The target is a dockerin domain-containing protein from Ruegeria.

Target sequence: MDALQVLRISVGLDPTWGPASPKNLIAADFNRDGSVNALDALSILQVAVGQPTAVRPEWVFIDSDADLSGITRTDVSYDTGANVVAVDGVIATDMTSILLGNLEAP

Starting binder sequence: QSIKDLLKELAQQALVLLLKAAGINPAPLPFKVDDDDDGRKVEVKVDEGDLKARAEARPDPDNPNEYKAKLKLKKKDLKGKANINPIQ

A model of the two together, with the target as the first chain:
């Protein structure tokens, strides 16, 4: 399922449900090389069938306020993490989290 | 895999990152998992002495393909800036 969507994106097609969001493109860049291509789909398939691969599913954590509007199929660039300041011994923040290799229909 | 399993993994990883950002070794700490009956969120927490930390994971109700992590940590005398980042 997910590998099919990544293959479609890699050749310039939309996922089967419609246009890929920036966060879909982040998830599709499974090997984190900055673009969505057939190698991402291969690695997702290898994980799905239990074959060895250097790339595994992982969560990325993005500041909830991050601007992702510049992300495209061929330029998947984004910052991870969030900077926080302890106030009276307290750290609190909200983050957007994406599982790489997991593409879900709306 | 079930959404509850995904949320549990997310909350656990988020709590680990939060603890590390605060300079706290998470390995010896007992994590307690609390999920709701509807499976729409999972919380993982530590309550040890003056340390109270938790991470709550849920699907984003406005963007159903996305997940939110709510992180909070309190520790006496904790000061300064930190970066919560899995890339280390």
């Amino acid at each position: 399922m997910d590998a099919l969507q990544v293959l479609r994106i890699s050749v310039g097609l939309d996922p089967t449900w419609g246009p890929a969001s920036p966060k879909n493109l982040i998830a599709a860049d499974f090997n984190r090389d900055g673009s969505v291509n057939a190698l991402d789909a291969l690695s997702i398939l290898q994980v799905a069938v239990g074959q060895p691969t250097a790339v595994r599913p992982e969560w990325v954590f993005i500041d909830s306020d991050a601007d992702l509007s510049g992300i495209t199929r061929t330029d998947v660039s984004y910052d991870t993490g969030a900077n926080v300041v302890a106030v009276d011994g307290v750290i609190a923040t909200d983050m957007t989290s994406i599982l790489l290799g997991n593409l879900e229909a709306p | 895999q079930s959404i509850k399993d995904l949320l549990k993994e997310l909350a656990q990883q988020a709590l680990v990152l939060l603890l590390k950002a605060a300079g706290i070794n998470p390995a010896p700490l007992p994590f307690k998992v609390d999920d709701d009956d509807d499976g729409r969120k999972v919380e993982v927490k530590v309550d040890e002495g003056d340390l109270k930390a938790r991470a709550e994971a849920r699907p984003d109700p406005d963007n159903p393909n996305e997940y939110k992590a709510k992180l909070k940590l309190k520790k006496k005398d904790l000061k300064g800036k930190a970066n919560i980042n899995p890339i280390q």

All structures and binding outcomes here are computed predictions, and none has been checked by experiment.

What do Y67F and L73V, both in the binder's fourth strand, do to the starting design?

Predicted binding is essentially unchanged, so the starting design remains the parent, the best design so far. Like tyrosine, Phe67 lies against the target's Trp59 and Ser97 and forms a backbone hydrogen bond with Ser97, suggesting that the hydroxyl is dispensable. Val73 keeps its backbone bond to target Ile91 and adds side-chain contact there.

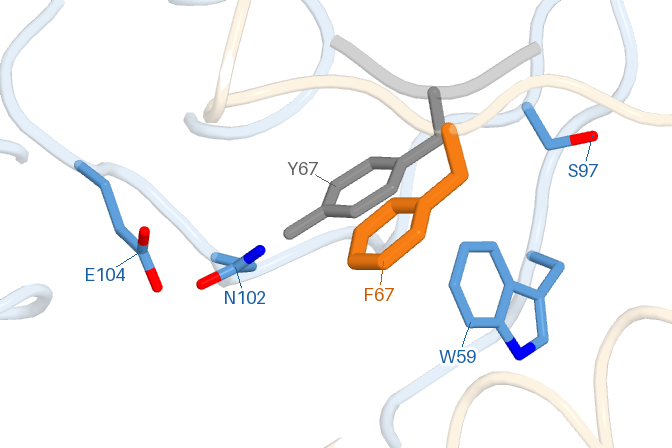
Y67F near target Trp59 and Ser97, with the old side chain gray, the new one orange and target residues blue. Dashes in these pictures mark polar contacts in a single prediction; the text follows the consensus of the predictions, so the two can differ.

How does the parent take L78A, in a loop, together with I84V, in the fifth strand?

The pair is predicted to impair binding. Leu78 reaches the target's Ala86, Gly89 and Ile91, whereas alanine reaches only Gly89. Val84 preserves isoleucine's contacts, although neighboring Asn85 loses a hydrogen bond to target Thr80. The reduced nonpolar cover at position 78 is a plausible cause, but the mutations are not tested separately.

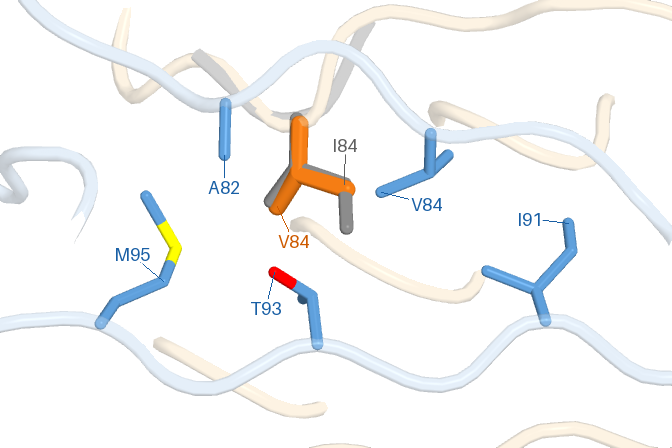
I84V beside target Ala82, Val84 and Met95.

What comes of combining the loop mutation N65Y with K81V and N83K in the fifth strand?

Modelled binding stays about level, and the parent is kept. Tyr65 gives up a hydrogen bond to the backbone of target Glu104 and rests against Asn24. Val81 touches target Val85, as lysine does. Lys83 trades a hydrogen bond with the target's Asn83 for contact with Gly81, and binder Asn85 loses its bonds to Thr80. These polar links appear replaceable.

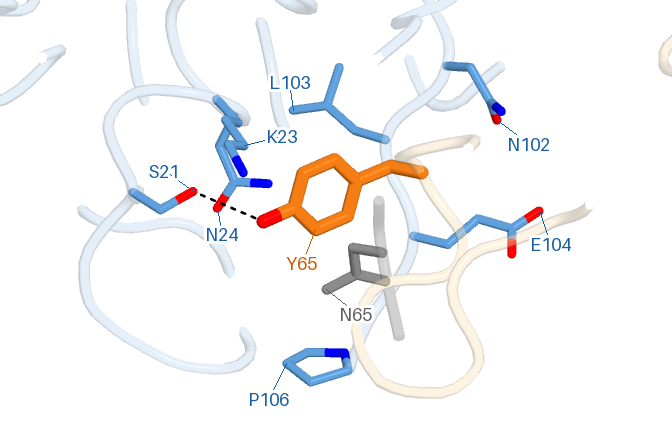
N65Y among target Asn24, Leu103 and Glu104.

What happens with L10E in the first helix, K81S in the fifth strand and P86I just beyond it?

This candidate is predicted to impair binding severely, and no reliable complex emerges. In the parent, Leu10 nestles against the target's Trp59, Phe61 and Ser97, Lys81 touches Val85, and Pro86 meets Phe61. Burying a charged glutamate against aromatic rings is likely to be costly, though the other mutations may contribute.

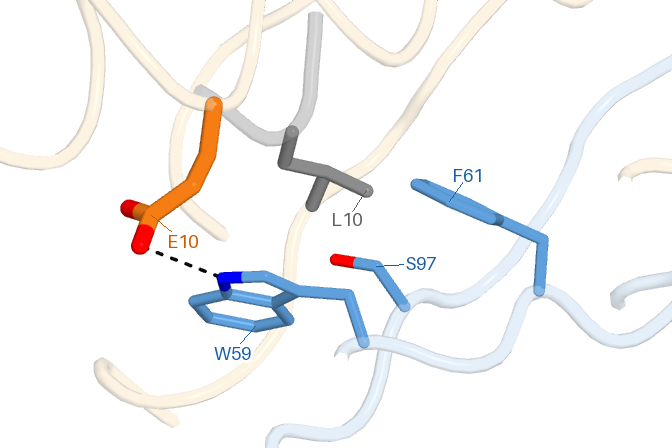
L10E with target Trp59, Phe61 and Ser97.

How does E9N in the first helix fare alongside the strand mutations L71W and A82W?

Predicted binding is impaired. Asn9 forms a hydrogen bond with target Trp59, which glutamate only grazes. Trp71 adds Phe61 to leucine's partners, Thr93 and Met95, and Trp82 gains side-chain contact with Val84 and Ile91. Meanwhile, binder Gln13 leaves Phe61 and Asn65 leaves Glu104. The bulky rings may disturb the surrounding fit, but the contacts give no clear explanation.

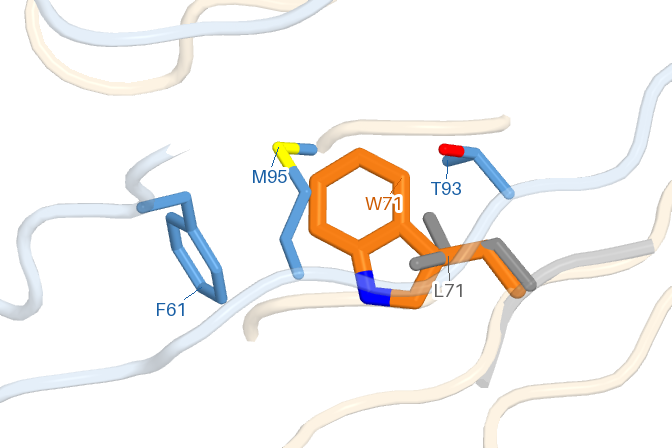
L71W next to target Phe61, Thr93 and Met95.

What about L6Q in the first helix, E66V in a loop and K72R in the fourth strand?

Together they are predicted to improve binding, and this candidate becomes the parent. Gln6 and Arg72 retain the contacts with target Trp59 and Val90, respectively. Val66 still touches target Lys23 but cannot form glutamate's salt bridge, which therefore seems unnecessary. Nearby, binder Pro64 now meets Pro106 and Asn65 meets Leu103. A better-seated loop could explain the gain, although no single mutation can be credited.

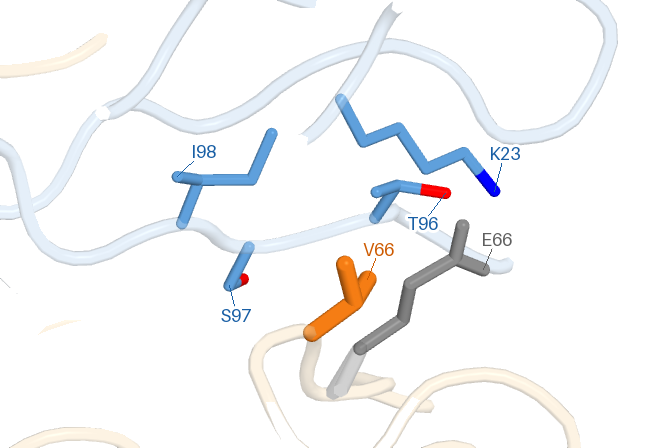
E66V near target Lys23 and Ile98.

Where do A14P in the first helix, Y67D in the fourth strand and K75F just after that strand lead?

They are predicted to impair binding greatly, leaving the binder without a dependable placement. In the parent, Ala14 touches target Phe61, Tyr67 covers Trp59, and the backbone of Lys75 bonds to Gly89. Proline may break the helix, while aspartate replaces a broad ring with a small charged group. Either could be damaging, and the role of Phe75 is unresolved.

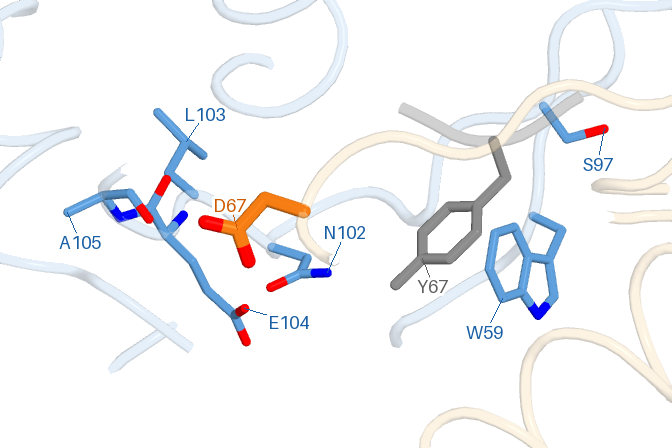
Y67D laid onto the parent's pose, near target Trp59 and Ser97.

What is the effect of Q6E in the first helix, P64S in a loop and Y67R in the fourth strand?

The model predicts impaired binding. Glu6 stays against target Trp59, and Ser64 exchanges contact with Pro106 for a hydrogen bond to the backbone of Ala105. Arg67 keeps Trp59 and the backbone bond to Ser97 but loses tyrosine's close fit against that serine. A new salt bridge from binder Asp60 to target Lys23 appears insufficient to compensate.

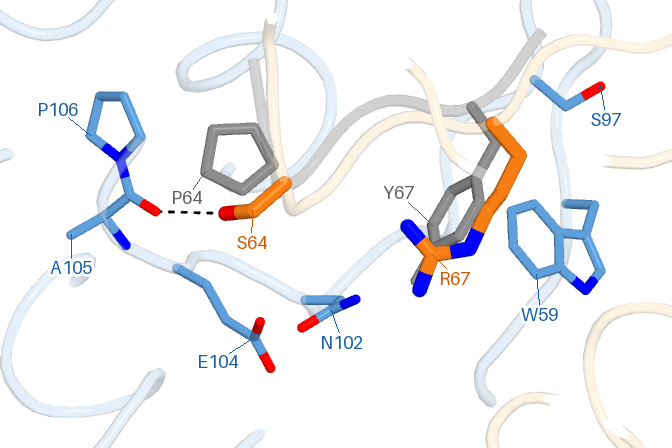
Y67R and P64S, with target Trp59, Ser97, Ala105 and Pro106.

What if the first helix carries E9R and A22L?

Binding is predicted to be heavily impaired. Arg9 loses glutamate's faint touch on target Trp59, while Leu22 presses against Ile91, which alanine hardly reaches. Elsewhere on the helix, Leu10 comes away from Trp59 and Leu17 from Phe61. The larger residue at 22 or the charge reversal at 9 may shift the helix off these rings.

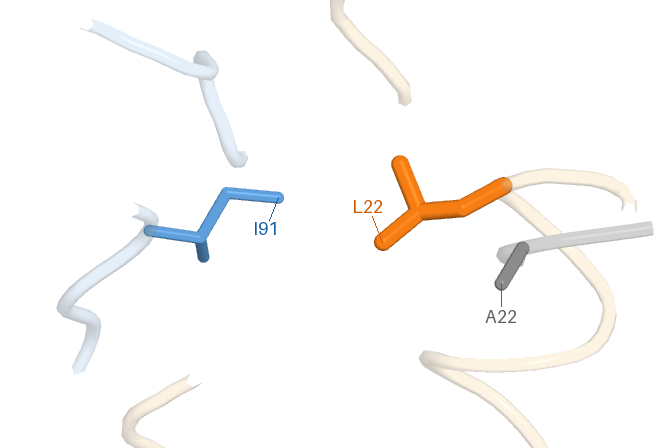
A22L beside target Ile91.

And if that helix takes Q6L and L10P?

This pair is predicted to impair binding. Restoring leucine at position 6 leaves only a glancing contact with target Trp59. Pro10 still touches Trp59 and Phe61 but no longer reaches Ser97, and binder Tyr67 also loses its packing there. Proline is shorter than leucine and cannot donate a helical hydrogen bond, so it probably supports this patch poorly.

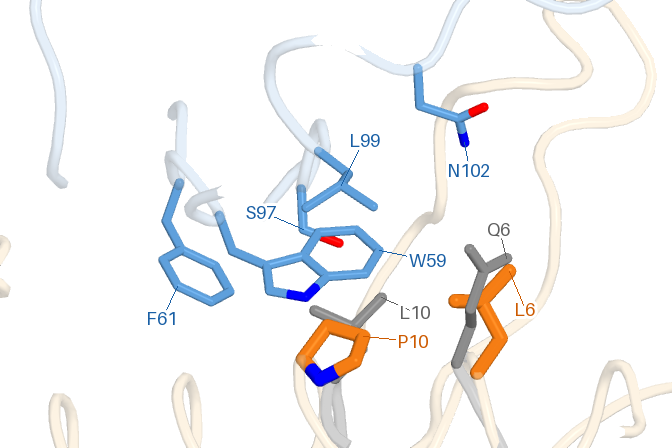
L10P and Q6L near target Trp59, Phe61 and Ser97.

How does the helix mutation E9K combine with Y67I and L71V in the fourth strand?

The prediction is a large impairment of binding. Lys9 has no lasting partner on the target. Ile67 keeps Trp59 but no longer packs against Ser97, and Val71 loses side-chain contact with Thr93 and Met95. The backbone bonds survive at both positions, yet binder Ala14 and Leu17 leave Phe61. Strand pairing alone seems insufficient once the surrounding side chains loosen.

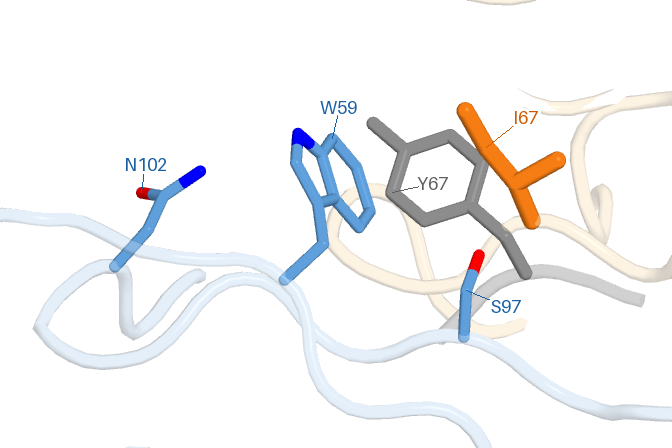
Y67I with target Trp59 and Ser97.

What follows from L17F in the first helix and A82Y in the fifth strand?

Impaired binding is the predicted result. Phe17 fails to hold leucine's contact with target Phe61. Tyr82 keeps the backbone bond to target Val84 and reaches Ile91, but binder Ile84 loses Met95. As with the earlier tryptophan at 82, a large ring may gain local contact at its neighbors' expense, though both are tested only in combination.

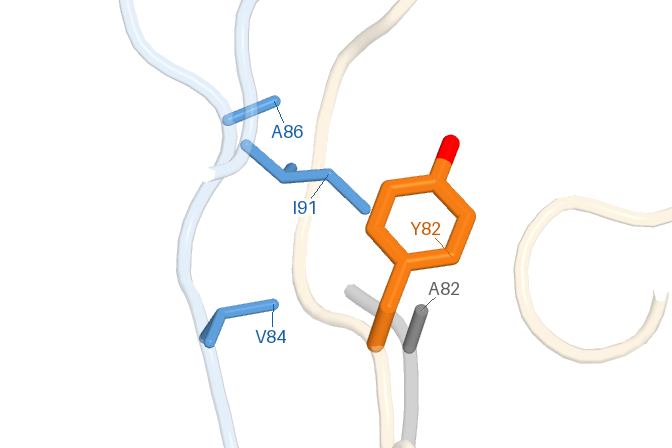
A82Y among target Val84, Ala86 and Ile91.

What do the strand mutations Y67T and N83Q bring?

They are predicted to impair binding. Thr67 retains target Trp59 and the backbone bond to Ser97 but, like arginine and isoleucine, lacks the ring's fit against Ser97. The longer Gln83 loses the hydrogen bond to the target's Asn83. Since an earlier candidate tolerates losing that bond, position 67 is the likelier cause.

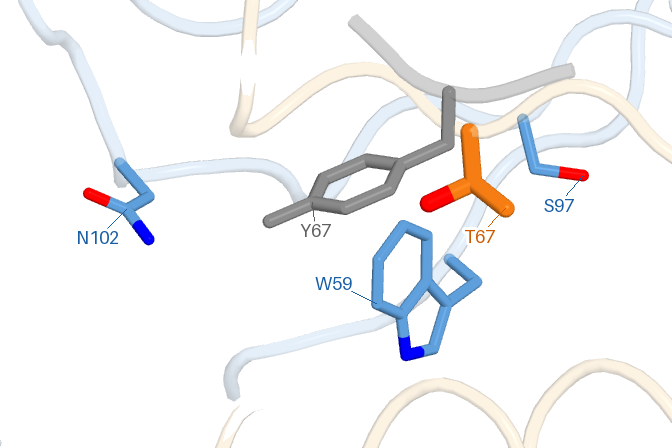
Y67T beside target Trp59 and Ser97.

How does L17M in the first helix work with L73K and A82L in the strands?

The set is predicted to impair binding sharply, and the model finds no trustworthy arrangement. In the parent, Leu17 touches target Phe61, while Leu73 and Ala82 pair through their backbones with Ile91 and Val84. A lysine charge and a larger leucine may fit badly beside these nonpolar target residues, but without a structure this remains conjecture.

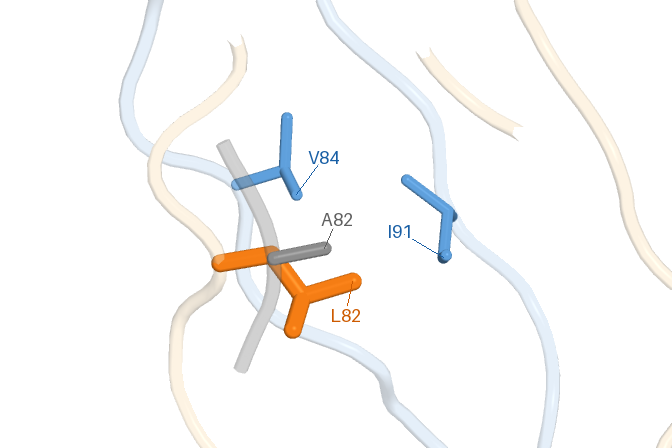
A82L near target Val84 and Ile91.

What happens when the loop mutation V66N accompanies L71Q in the fourth strand?

Modelled binding is impaired. Asn66 touches target Lys23 just as valine does. Gln71 stays paired with Thr93 but loses Met95, as does binder Ile84, and binder Lys70 loses its salt bridge to Asp94. A polar amide is probably a poorer partner than leucine for the greasy methionine.

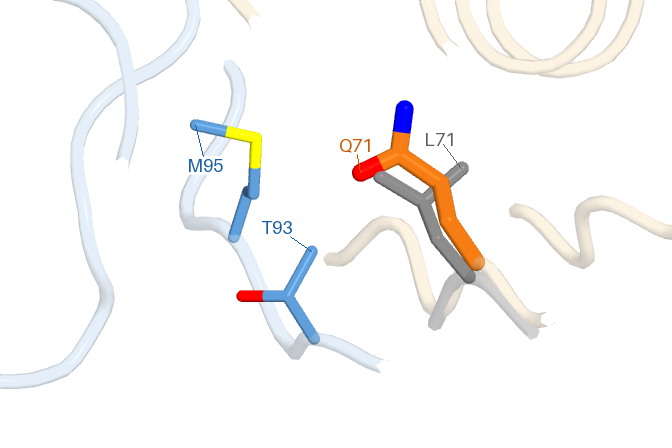
L71Q next to target Thr93 and Met95.

What about Q13Y and A14D, neighbors in the first helix?

Here the prediction is for impaired binding. Both new residues still touch target Phe61, but binder Leu17 loses that ring and Tyr67 no longer packs against Ser97. Aspartate puts a charge against a nonpolar surface and is less suited to a helix than alanine, although tyrosine's bulk could also matter.

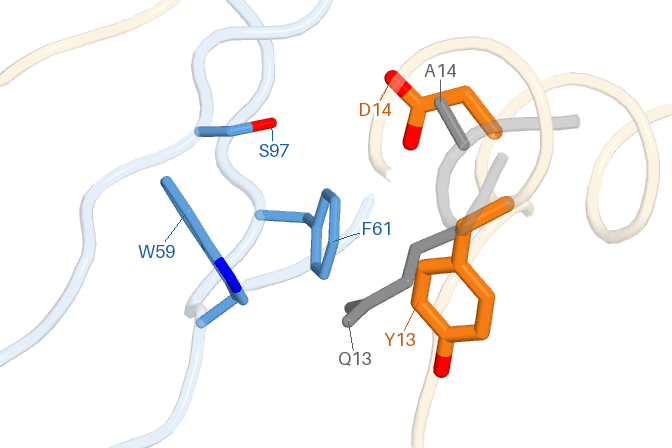
A14D and Q13Y around target Phe61 and Trp59.

How do K74S in the fourth strand, L78M in the following loop and I84M in the fifth strand perform?

The trio is predicted to impair binding. Ser74 only brushes target Val90, where lysine's long chain rests firmly. Met78 keeps leucine's partners and adds Val90, but Met84 loses contact with target Met95. Both isoleucine and valine at 84 maintain that contact, suggesting that a branched side chain fits better.

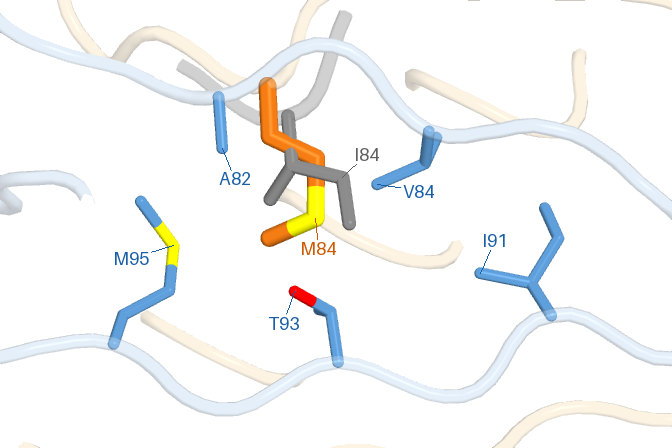
I84M with target Val84 and Met95.

What do L73A in the fourth strand and Q88T at the binder's C-terminus do?

They are predicted to improve binding, and both are carried forward. Ala73 preserves the backbone bond to target Ile91, and Thr88 lightly touches Arg32, where glutamine has no steady partner. Binder Leu18 now reaches Ile91, Arg72 meets Ala92, and the backbone of Pro64 bonds to Asn24, while Leu78 loses Ala86. The small alanine may let the helix settle closer, though its effect is not separated from that of Thr88.

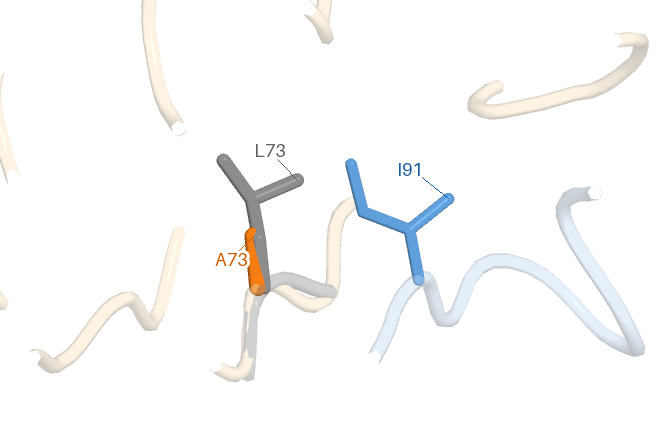
L73A beside target Ile91.

Which design comes out best overall?

It is this last candidate, carrying L6Q, E66V, K72R, L73A and Q88T, and it is predicted to bind far better than the starting design, with a confidently modelled interface.

Final binder sequence: QSIKDQLKELAQQALVLLLKAAGINPAPLPFKVDDDDDGRKVEVKVDEGDLKARAEARPDPDNPNVYKAKLRAKKKDLKGKANINPIT

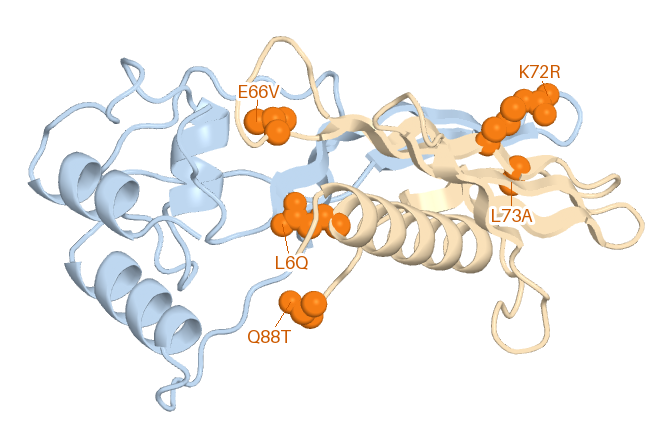
The final complex, with the target pale blue, the binder pale orange and side chains that differ from the start as orange spheres.

What does this target want from a binder?

The predictions favor backbone pairing along two target stretches: binder residues 67 to 75 with Gly89 to Ser97, and residues 80 to 84 with Ala82 to Ala86. Around that framework they favor an aromatic ring at binder position 67, leucine at 71 and a branched nonpolar residue at 84 to cover target Met95, and a sizeable nonpolar residue at 78. On the helix, Leu10, Ala14 and Leu17 suit the target's aromatic patch of Trp59 and Phe61. The best design also has alanine at 73, with Leu18 reaching target Ile91, and valine at 66 in place of a salt bridge.

With the caveat that mutations are always tested in groups, the predictions disfavor helix prolines, acidic residues at 10, 14 or 67, basic residues at 9, lysine at 73 and bulky residues at 82. Extra contacts do not appear to pay when they come with a looser fit on the target's Trp59, Phe61 or Met95.